The target is a transposase family protein from Lactobacillaceae, possibly a single domain of it.

Target sequence: MDDSIKDALGITDTRVTFDEKFKQTHSEEITPKGVAYVWNLKLSYPMNCPNCKKRMNYNGTKTVIHQAIPTGTKLNFFRIRKQKYLCKYCGNTEIAMLKDVTALYSFSLTPDQQEANH

Starting binder: SEEMRNIELGWMLLNEYGGLSSVDAMEALVGKYDKKSGKKLKRMVEAGVSDDEIDKFFDKLIKKFKNDPRARRRFRALRAYVKLYMRLKRQ

Folding the sequences together gives this model.
Amino acid sequence: MDDSIKDALGITDTRVTFDEKFKQTHSEEITPKGVAYVWNLKLSYPMNCPNCKKRMNYNGTKTVIHQAIPTGTKLNFFRIRKQKYLCKYCGNTEIAMLKDVTALYSFSLTPDQQEANH
Amino acid sequence: SEEMRNIELGWMLLNEYGGLSSVDAMEALVGKYDKKSGKKLKRMVEAGVSDDEIDKFFDKLIKKFKNDPRARRRFRALRAYVKLYMRLKRQ
Repeated sequence: MDDSIKDALGITDTRVTFDEKFKQTHSEEITPKGVAYVWNLKLSYPMNCPNCKKRMNYNGTKTVIHQAIPTGTKLNFFRIRKQKYLCKYCGNTEIAMLKDVTALYSFSLTPDQQEANH
Repeated sequence: SEEMRNIELGWMLLNEYGGLSSVDAMEALVGKYDKKSGKKLKRMVEAGVSDDEIDKFFDKLIKKFKNDPRARRRFRALRAYVKLYMRLKRQ
């Protein structure tokens, strides 16, 4: 991921990359806040189980959305495909966690929304 | 507000179909439950139909899935997002 683009978007976590699943790094989309750029990002890194200390297996992904800092008058959002993990030894599960997020807002789902989104 | 929560959830549901256009994602999400309805929604959105026609479409869909509370919640959310999408596309 280009460091100047990371700086412009306020991304300090070096493990964040553009998501190869998408043909383009961003798209102009209609969001709840209006028309915005949505940046297609991925967060995945090797993780050891906090209980067993052994390397965890990758176990699918979960997509999350964060509102990013605007660039001029343009709204920006991050669409982040976060790695999920499973420890095959104890069954513990984890999800990749962003470091030092500078985004101003995130969409927090109510329990009702979480159940529907499940 | 309730409307904003619906729009947010609707948009979040479509993000599971990242890589597709918004309209193709709408078709895919509804099509998971009923392929014919998914195709119809895509045609309606592309044609720029009225909010009333969108409401009638989703009312029928929600009634069809009355025994699936999760599907009904998803359809209420998607309805709100589709109306926003069409309103902003008309600008």

Every effect on binding described here comes from a structure prediction model, not from a laboratory test.

## Tyr81Ser/Tyr85Lys

Begin on helix 5 of the binder. In the parent, meaning the best design so far, Tyr81 hydrogen-bonds to the backbone of the target's Ile30, and Tyr85 packs against the same residue. Is the Tyr81Ser/Tyr85Lys mutant likely to gain or lose affinity for the target?

It is predicted to lose affinity, and by a wide margin, so the parent stays. The model no longer places the binder with confidence, which leaves no new contacts to read. Both swaps take an aromatic ring away from Ile30, a plausible cause, but the pair cannot tell us which loss matters more.

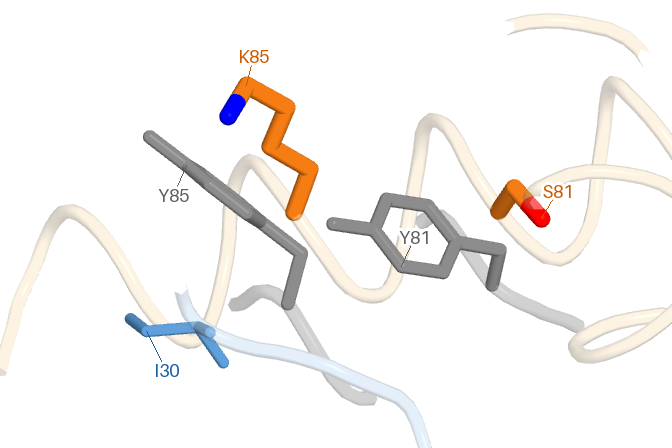
Tyr81Ser and Tyr85Lys beside target Ile30, with the old side chains in gray, the new ones in orange and the target in blue. The close-ups each come from a single predicted structure, whose polar contacts are dashed; the discussion ignores those that don't recur across predictions.

## Arg70Lys

Further up helix 5, Arg70 hydrogen-bonds to the backbone of the target's Ala116 and His118. If Arg70Lys were made, which keeps the positive charge, would you call the result a stronger or weaker binder?

Weaker, the model predicts, and the parent is kept. Lys70 packs on Glu115 instead, and both backbone hydrogen bonds are gone. Elsewhere Arg74 gains a salt bridge with Glu115, while Arg73 loses its own with Asp112. Charge alone, it seems, doesn't replace what arginine does here.

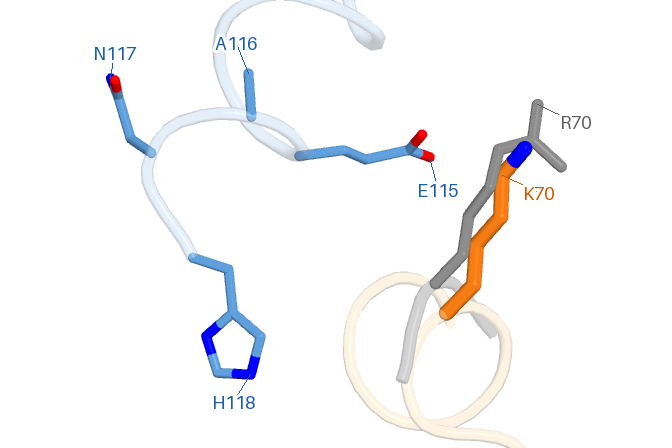
Arg70Lys near target residues Glu115, Ala116, Asn117 and His118.

## Leu13Lys

Now cross to helix 1, where Leu13 packs on the target's Asn117. If we make Leu13Lys, do we lose affinity?

Yes, affinity is expected to fall, and the parent is unchanged. Lys13 finds no steady partner on the target, and the whole pose shifts. Glu8 loses its packing on Phe107, and Leu9 its packing on Gln113. A likely reason is that a charged side chain is a poor substitute for a greasy one at this spot.

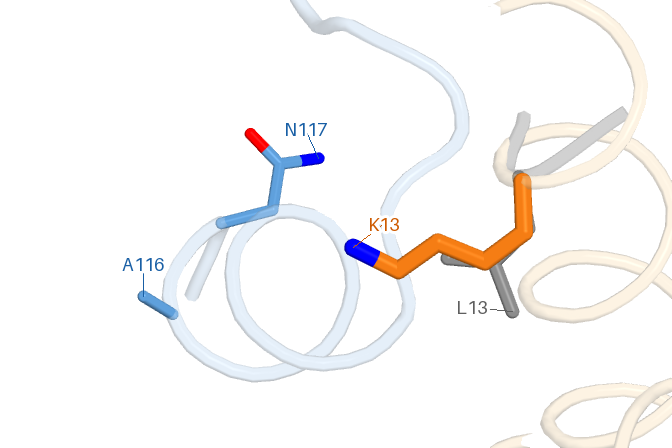
Leu13Lys near target residues Ala116 and Asn117.

## Arg74Gln/Tyr81Ile

Back on helix 5, Arg74 hydrogen-bonds to the backbone of the target's Ala116 and Asn117, and Tyr81 to that of Ile30. Does the Arg74Gln/Tyr81Ile mutant retain, exceed or fall short of the parent's binding?

It falls far short in the prediction, and the parent stands. Again the binder has no reliable placement, so there are no contacts to compare. One swap removes a positive charge and the other an aromatic ring. Either could hurt, and the pair doesn't separate them.

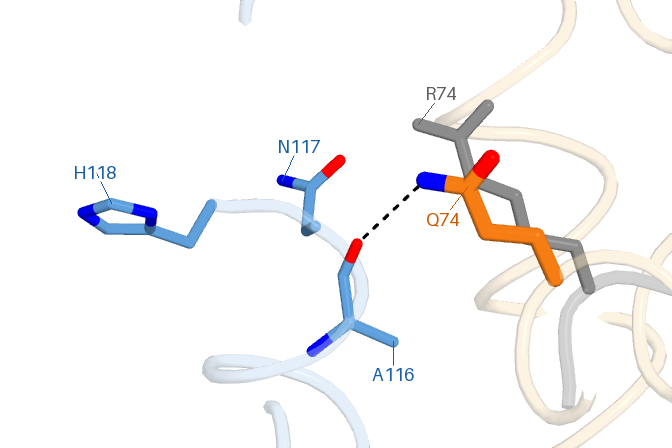
Arg74Gln, one of the two swaps, near target residues Ala116, Asn117 and His118.

## Tyr81Phe

Take position 81 by itself. Tyr81 still hydrogen-bonds to the backbone of the target's Ile30, and phenylalanine keeps the ring but drops the hydroxyl. Will the target be bound less tightly after Tyr81Phe?

No, more tightly, according to the model, and this mutant becomes the parent. Phe81 packs on Ile30 and Thr31, and nearby Leu84 now reaches Pro32. The gain comes even though Arg73 loses its salt bridge with Asp112. Probably a purely apolar ring suits this surface better than one carrying a hydroxyl.

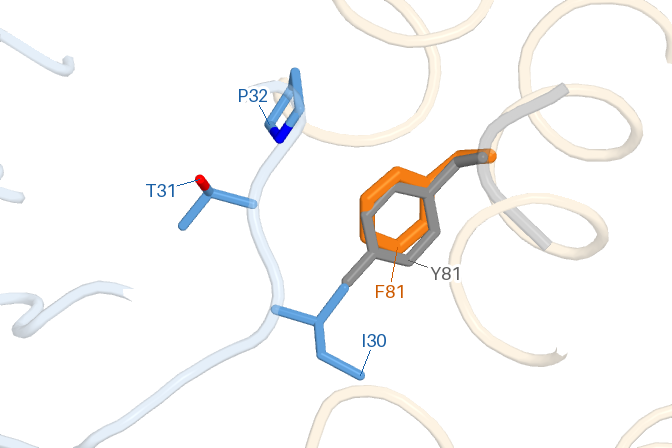
Tyr81Phe beside target residues Ile30, Thr31 and Pro32.

## Leu9Tyr/Glu16Gln

Two helix 1 residues have only light contact with the target: Leu9 with Leu109 and Gln113, and Glu16 with Thr63. Is the Leu9Tyr/Glu16Gln mutant likely to gain or lose affinity?

It is predicted to gain, and both swaps are carried forward. Tyr9 packs on Gln114 and Glu115 and hydrogen-bonds to Glu115. Gln16 packs on Thr63 and hydrogen-bonds to its backbone. Each swap adds polar contacts that could help, but made together they must share the credit.

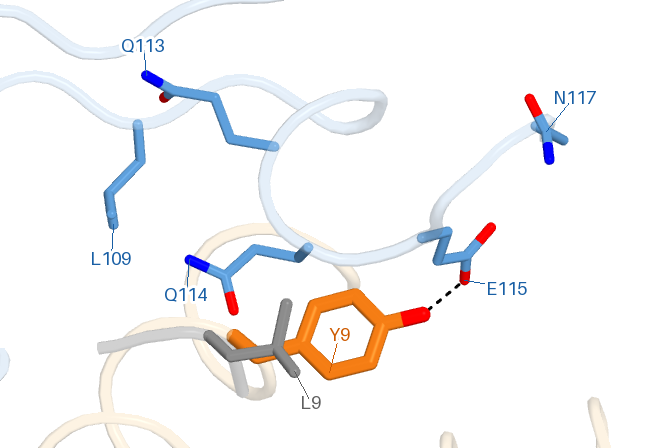
Leu9Tyr near target residues Leu109, Gln113, Gln114, Glu115 and Asn117.

## Leu84Glu/Leu88Val

Near the end of helix 5, Leu84 packs on the target's Pro32, and Leu88 on Ile30 and Gly34. If Leu84Glu/Leu88Val were made, would you call the result a stronger or weaker binder?

Weaker, by the model's reckoning, so the parent remains. Glu84 has no steady contact, Val88 keeps Ile30 but not Gly34, and Phe81 loses its packing on Ile30. A charge and a shorter side chain both seem ill suited to this apolar patch, though their shares of the loss are unknown.

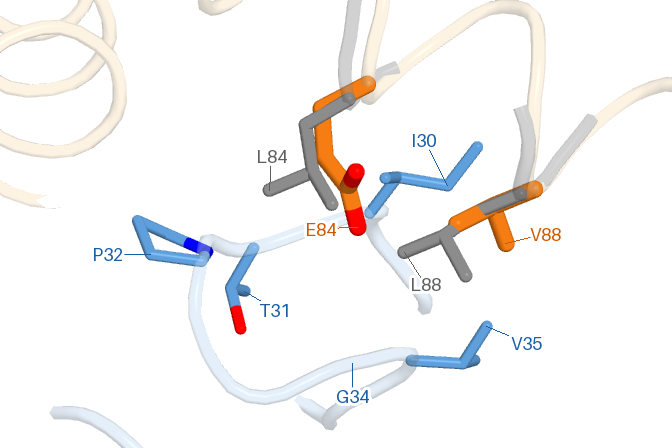
Leu84Glu and Leu88Val near target residues Ile30, Thr31, Pro32, Gly34 and Val35.

## Met4Gln

At the start of helix 1, Met4 just grazes the target's Pro32. If we make Met4Gln, do we lose affinity?

No, affinity is predicted to hold at about the same level, and the parent is retained. Gln4 grazes Pro32 just as lightly. With so little contact before or after, the change from apolar to polar probably has little to act on.

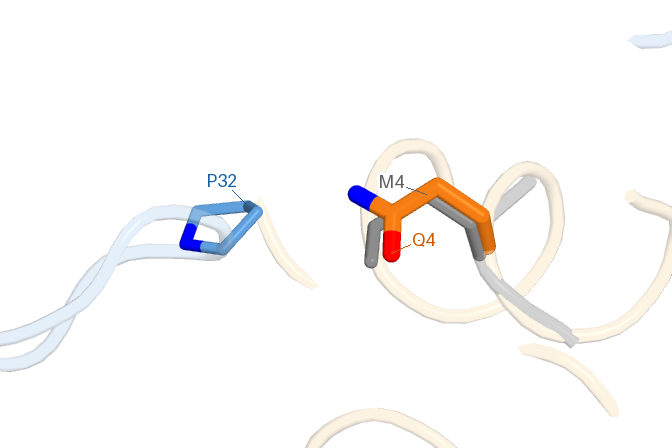
Met4Gln near target Pro32.

## Tyr9Thr

Return to position 9, where Tyr9 packs on the target's Gln114 and Glu115 and hydrogen-bonds to Glu115. Does the Tyr9Thr mutant retain, exceed or fall short of the parent's binding?

It roughly retains it, the model says, and the parent does not change. Thr9 is smaller and packs on Gln113 instead. Other contacts appear: the backbone of Arg5 hydrogen-bonds to Gln113, Leu13 packs on Asn117, and Arg70 hydrogen-bonds to the backbone of His118. These may make up for the lost ring.

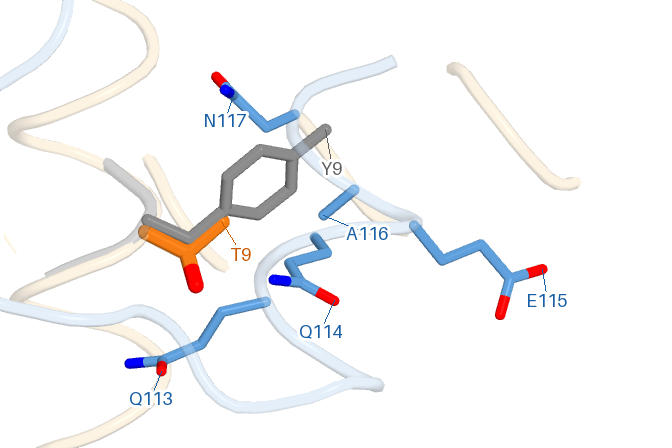
Tyr9Thr near target residues Gln113, Gln114, Glu115, Ala116 and Asn117.

## Asn15Trp

In the middle of the helix 1 contact, Asn15 packs on the target's Ile65 and Arg79 and hydrogen-bonds to Arg79. Will the target be bound less tightly after Asn15Trp?

Yes, far less tightly in the prediction, and the parent is kept. Trp15 packs on Val38, Ile65 and Arg79, so it touches more residues than Asn15 did. But the hydrogen bond to Arg79 is gone, and so are Gln16's contacts with Thr63. The large ring system probably costs more than its extra packing returns.

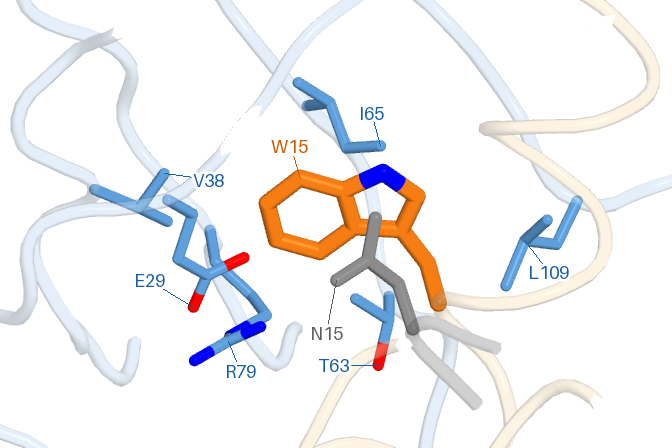
Asn15Trp near target residues Glu29, Val38, Thr63, Ile65, Arg79 and Leu109.

## Tyr85Phe

Tyr85, on helix 5, packs on the target's Ile30. Is the Tyr85Phe mutant, which loses only a hydroxyl, likely to gain or lose affinity?

Likely neither: the predicted affinity is about the same, and the parent stays. Phe85 packs on Ile30 just as Tyr85 did. The ring appears to do the work here, with the hydroxyl adding little.

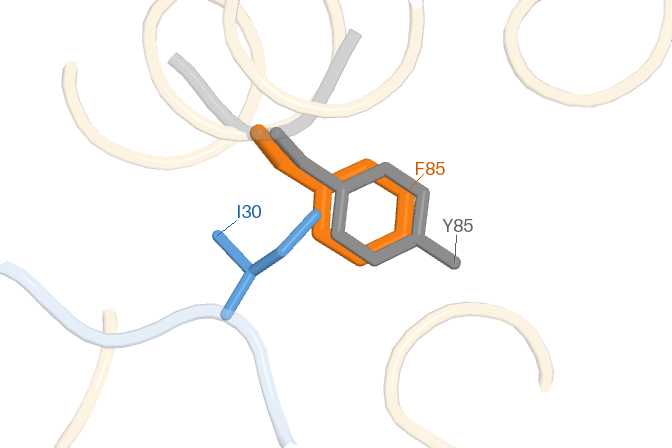
Tyr85Phe beside target Ile30.

## Asn15Ile

Asn15 still packs on Ile65 and Arg79 of the target and hydrogen-bonds to Arg79. If Asn15Ile were made, a smaller apolar choice than tryptophan, would you call the result a stronger or weaker binder?

Weaker, on the model's evidence, and the parent holds its place. Ile15 keeps Ile65 but loses Arg79, and Gln16 no longer packs on Thr63. An apolar side chain can't hydrogen-bond to Arg79, which is probably part of the cost.

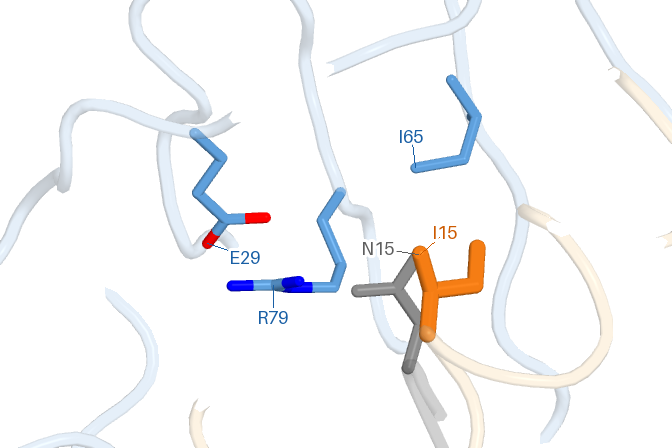
Asn15Ile near target residues Glu29, Ile65 and Arg79.

## Tyr9Asn

Tyr9 keeps its packing on the target's Gln114 and Glu115 and its hydrogen bond to Glu115. If we make Tyr9Asn, do we lose affinity?

No, the model expects it to hold about level, and the parent is unaltered. Asn9 packs on Gln113, as Thr9 did. The ring looks dispensable at this position, perhaps because smaller polar side chains also find a neighbor there.

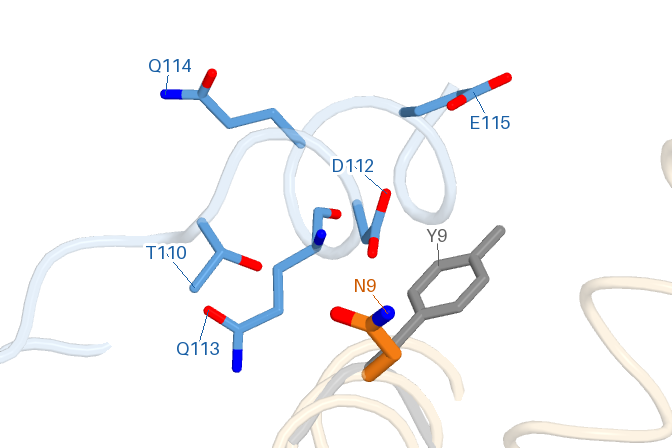
Tyr9Asn near target residues Thr110, Asp112, Gln113, Gln114 and Glu115.

## Ile7Trp/Tyr85Phe

On helix 1, Ile7 packs on the target's Pro32, while Tyr85 on helix 5 packs on Ile30. Does the Ile7Trp/Tyr85Phe mutant retain, exceed or fall short of the parent's binding?

It is predicted to fall far short, and the parent survives. The model can't settle on a placement, so no contacts can be compared. Since Tyr85Phe alone changes little, suspicion falls on Ile7Trp, where the much bulkier side chain may not fit.

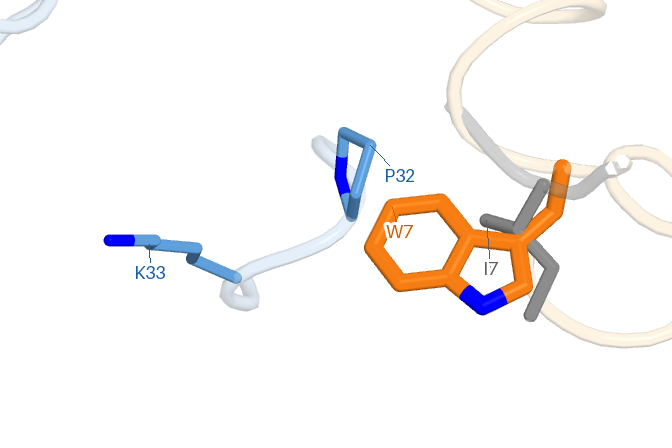
Ile7Trp near target residues Pro32 and Lys33, with the mutant laid onto the earlier design's pose.

## Gly48Asp

Gly48 sits in a binder loop and has no steady contact with the target. Will the target be bound less tightly after Gly48Asp?

Yes, less tightly, the model predicts, so the parent is left as it is. Asp48 doesn't touch the target either. At the interface, Tyr9 gains packing on Pro111 and Gln16 loses its packing on Thr63. These contacts don't really explain the drop.

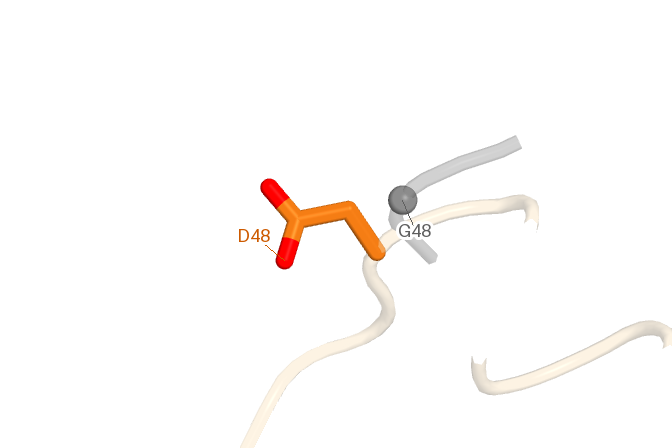
Gly48Asp in its loop, with no target residue close enough to be drawn.

## Gly18Pro

In the loop after helix 1, Gly18 lightly touches the target's Lys21 and Phe22. Is the Gly18Pro mutant likely to gain or lose affinity?

It is predicted to gain, and it becomes the new parent. Pro18 packs on Lys21, Phe22 and Arg81. Glycine has no side chain to offer, so the added apolar surface is a likely source of the improvement.

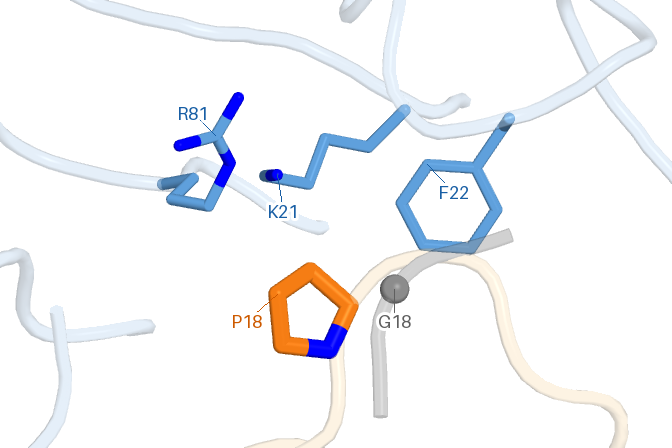
Gly18Pro near target residues Lys21, Phe22 and Arg81.

## Leu29Val/Lys32Tyr

On helix 2, Leu29 brushes the target's Glu115, while Lys32 packs on it and forms a salt bridge. If Leu29Val/Lys32Tyr were made, would you call the result a stronger or weaker binder?

Much weaker in the prediction, and the parent stays. Neither new residue holds a steady contact. Pro18 also loses Lys21 and Arg81, and Gln16 its hydrogen bond to Thr63. Losing the positive charge opposite Glu115 probably hurts, though the pair leaves Leu29Val's part open.

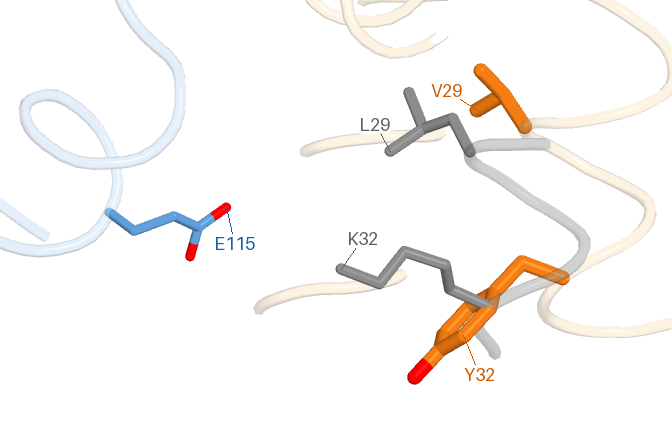
Leu29Val and Lys32Tyr near target Glu115.

## Gln16Asn

In the parent, Gln16 hydrogen-bonds to the backbone of the target's Thr63 and packs on Leu109. If we make Gln16Asn, the same chemistry on a shorter side chain, do we lose affinity?

Yes, affinity is predicted to fall, and the parent is kept. Asn16 only skims Leu109, Gln113 and Gln114, and the hydrogen bond to Thr63 is gone. The shorter side chain probably falls short of what glutamine reaches.

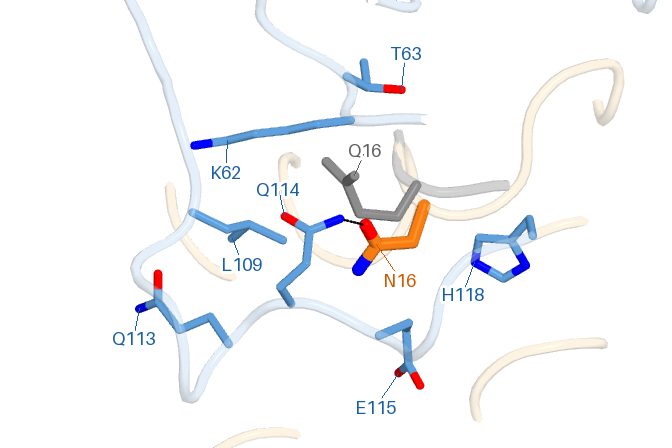
Gln16Asn near target residues Lys62, Thr63, Leu109, Gln113, Gln114, Glu115 and His118.

## What this target wants from a binder

The best design is therefore the Gly18Pro parent, which carries Leu9Tyr, Glu16Gln, Gly18Pro and Tyr81Phe. Its computed binding is far better than the starting design's.

Final binder: SEEMRNIEYGWMLLNQYPGLSSVDAMEALVGKYDKKSGKKLKRMVEAGVSDDEIDKFFDKLIKKFKNDPRARRRFRALRAFVKLYMRLKRQ

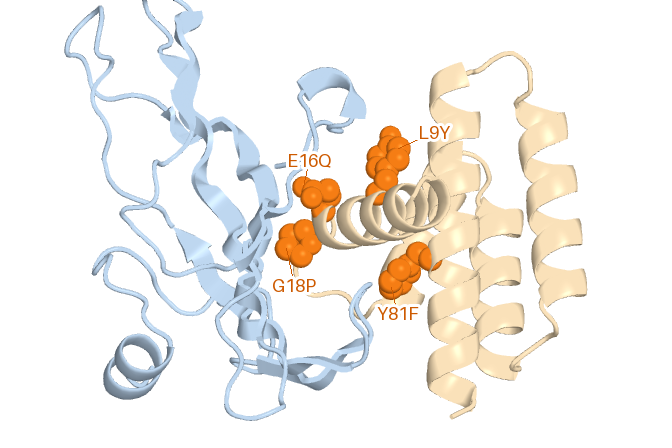
The whole final complex, with the target in pale blue, the binder in pale orange and the side chains that differ from the start as orange spheres.

What do the predictions favor? Around the target's Ile30, Thr31 and Pro32, they favor apolar side chains from helix 5: phenylalanine at 81, an aromatic ring at 85, and leucines at 84 and 88. Serine or isoleucine at 81, lysine at 85 and glutamate at 84 appear only in losing pairs, so the case against each is suggestive. On helix 1, Ile7 also serves Pro32, and tryptophan there looks risky.

Beside Thr63, Ile65 and Arg79, polar side chains of the right size do best. Asn15 outperforms both apolar replacements, and Gln16 outperforms the shorter asparagine. Next to them, proline at 18 covers Lys21, Phe22 and Arg81 better than glycine.

Toward the target's tail, Glu115 favors positive charge, supplied by Lys32 and Arg74, though both were tested only in pairs. Arginine is preferred over lysine at 70, and leucine over lysine at 13. Position 9 is forgiving: tyrosine, threonine and asparagine come out about equal.

What should be avoided? Charge in the apolar patch, bulky rings at 15, and the assumption that a residue far from the target is free to change, as Gly48 warns.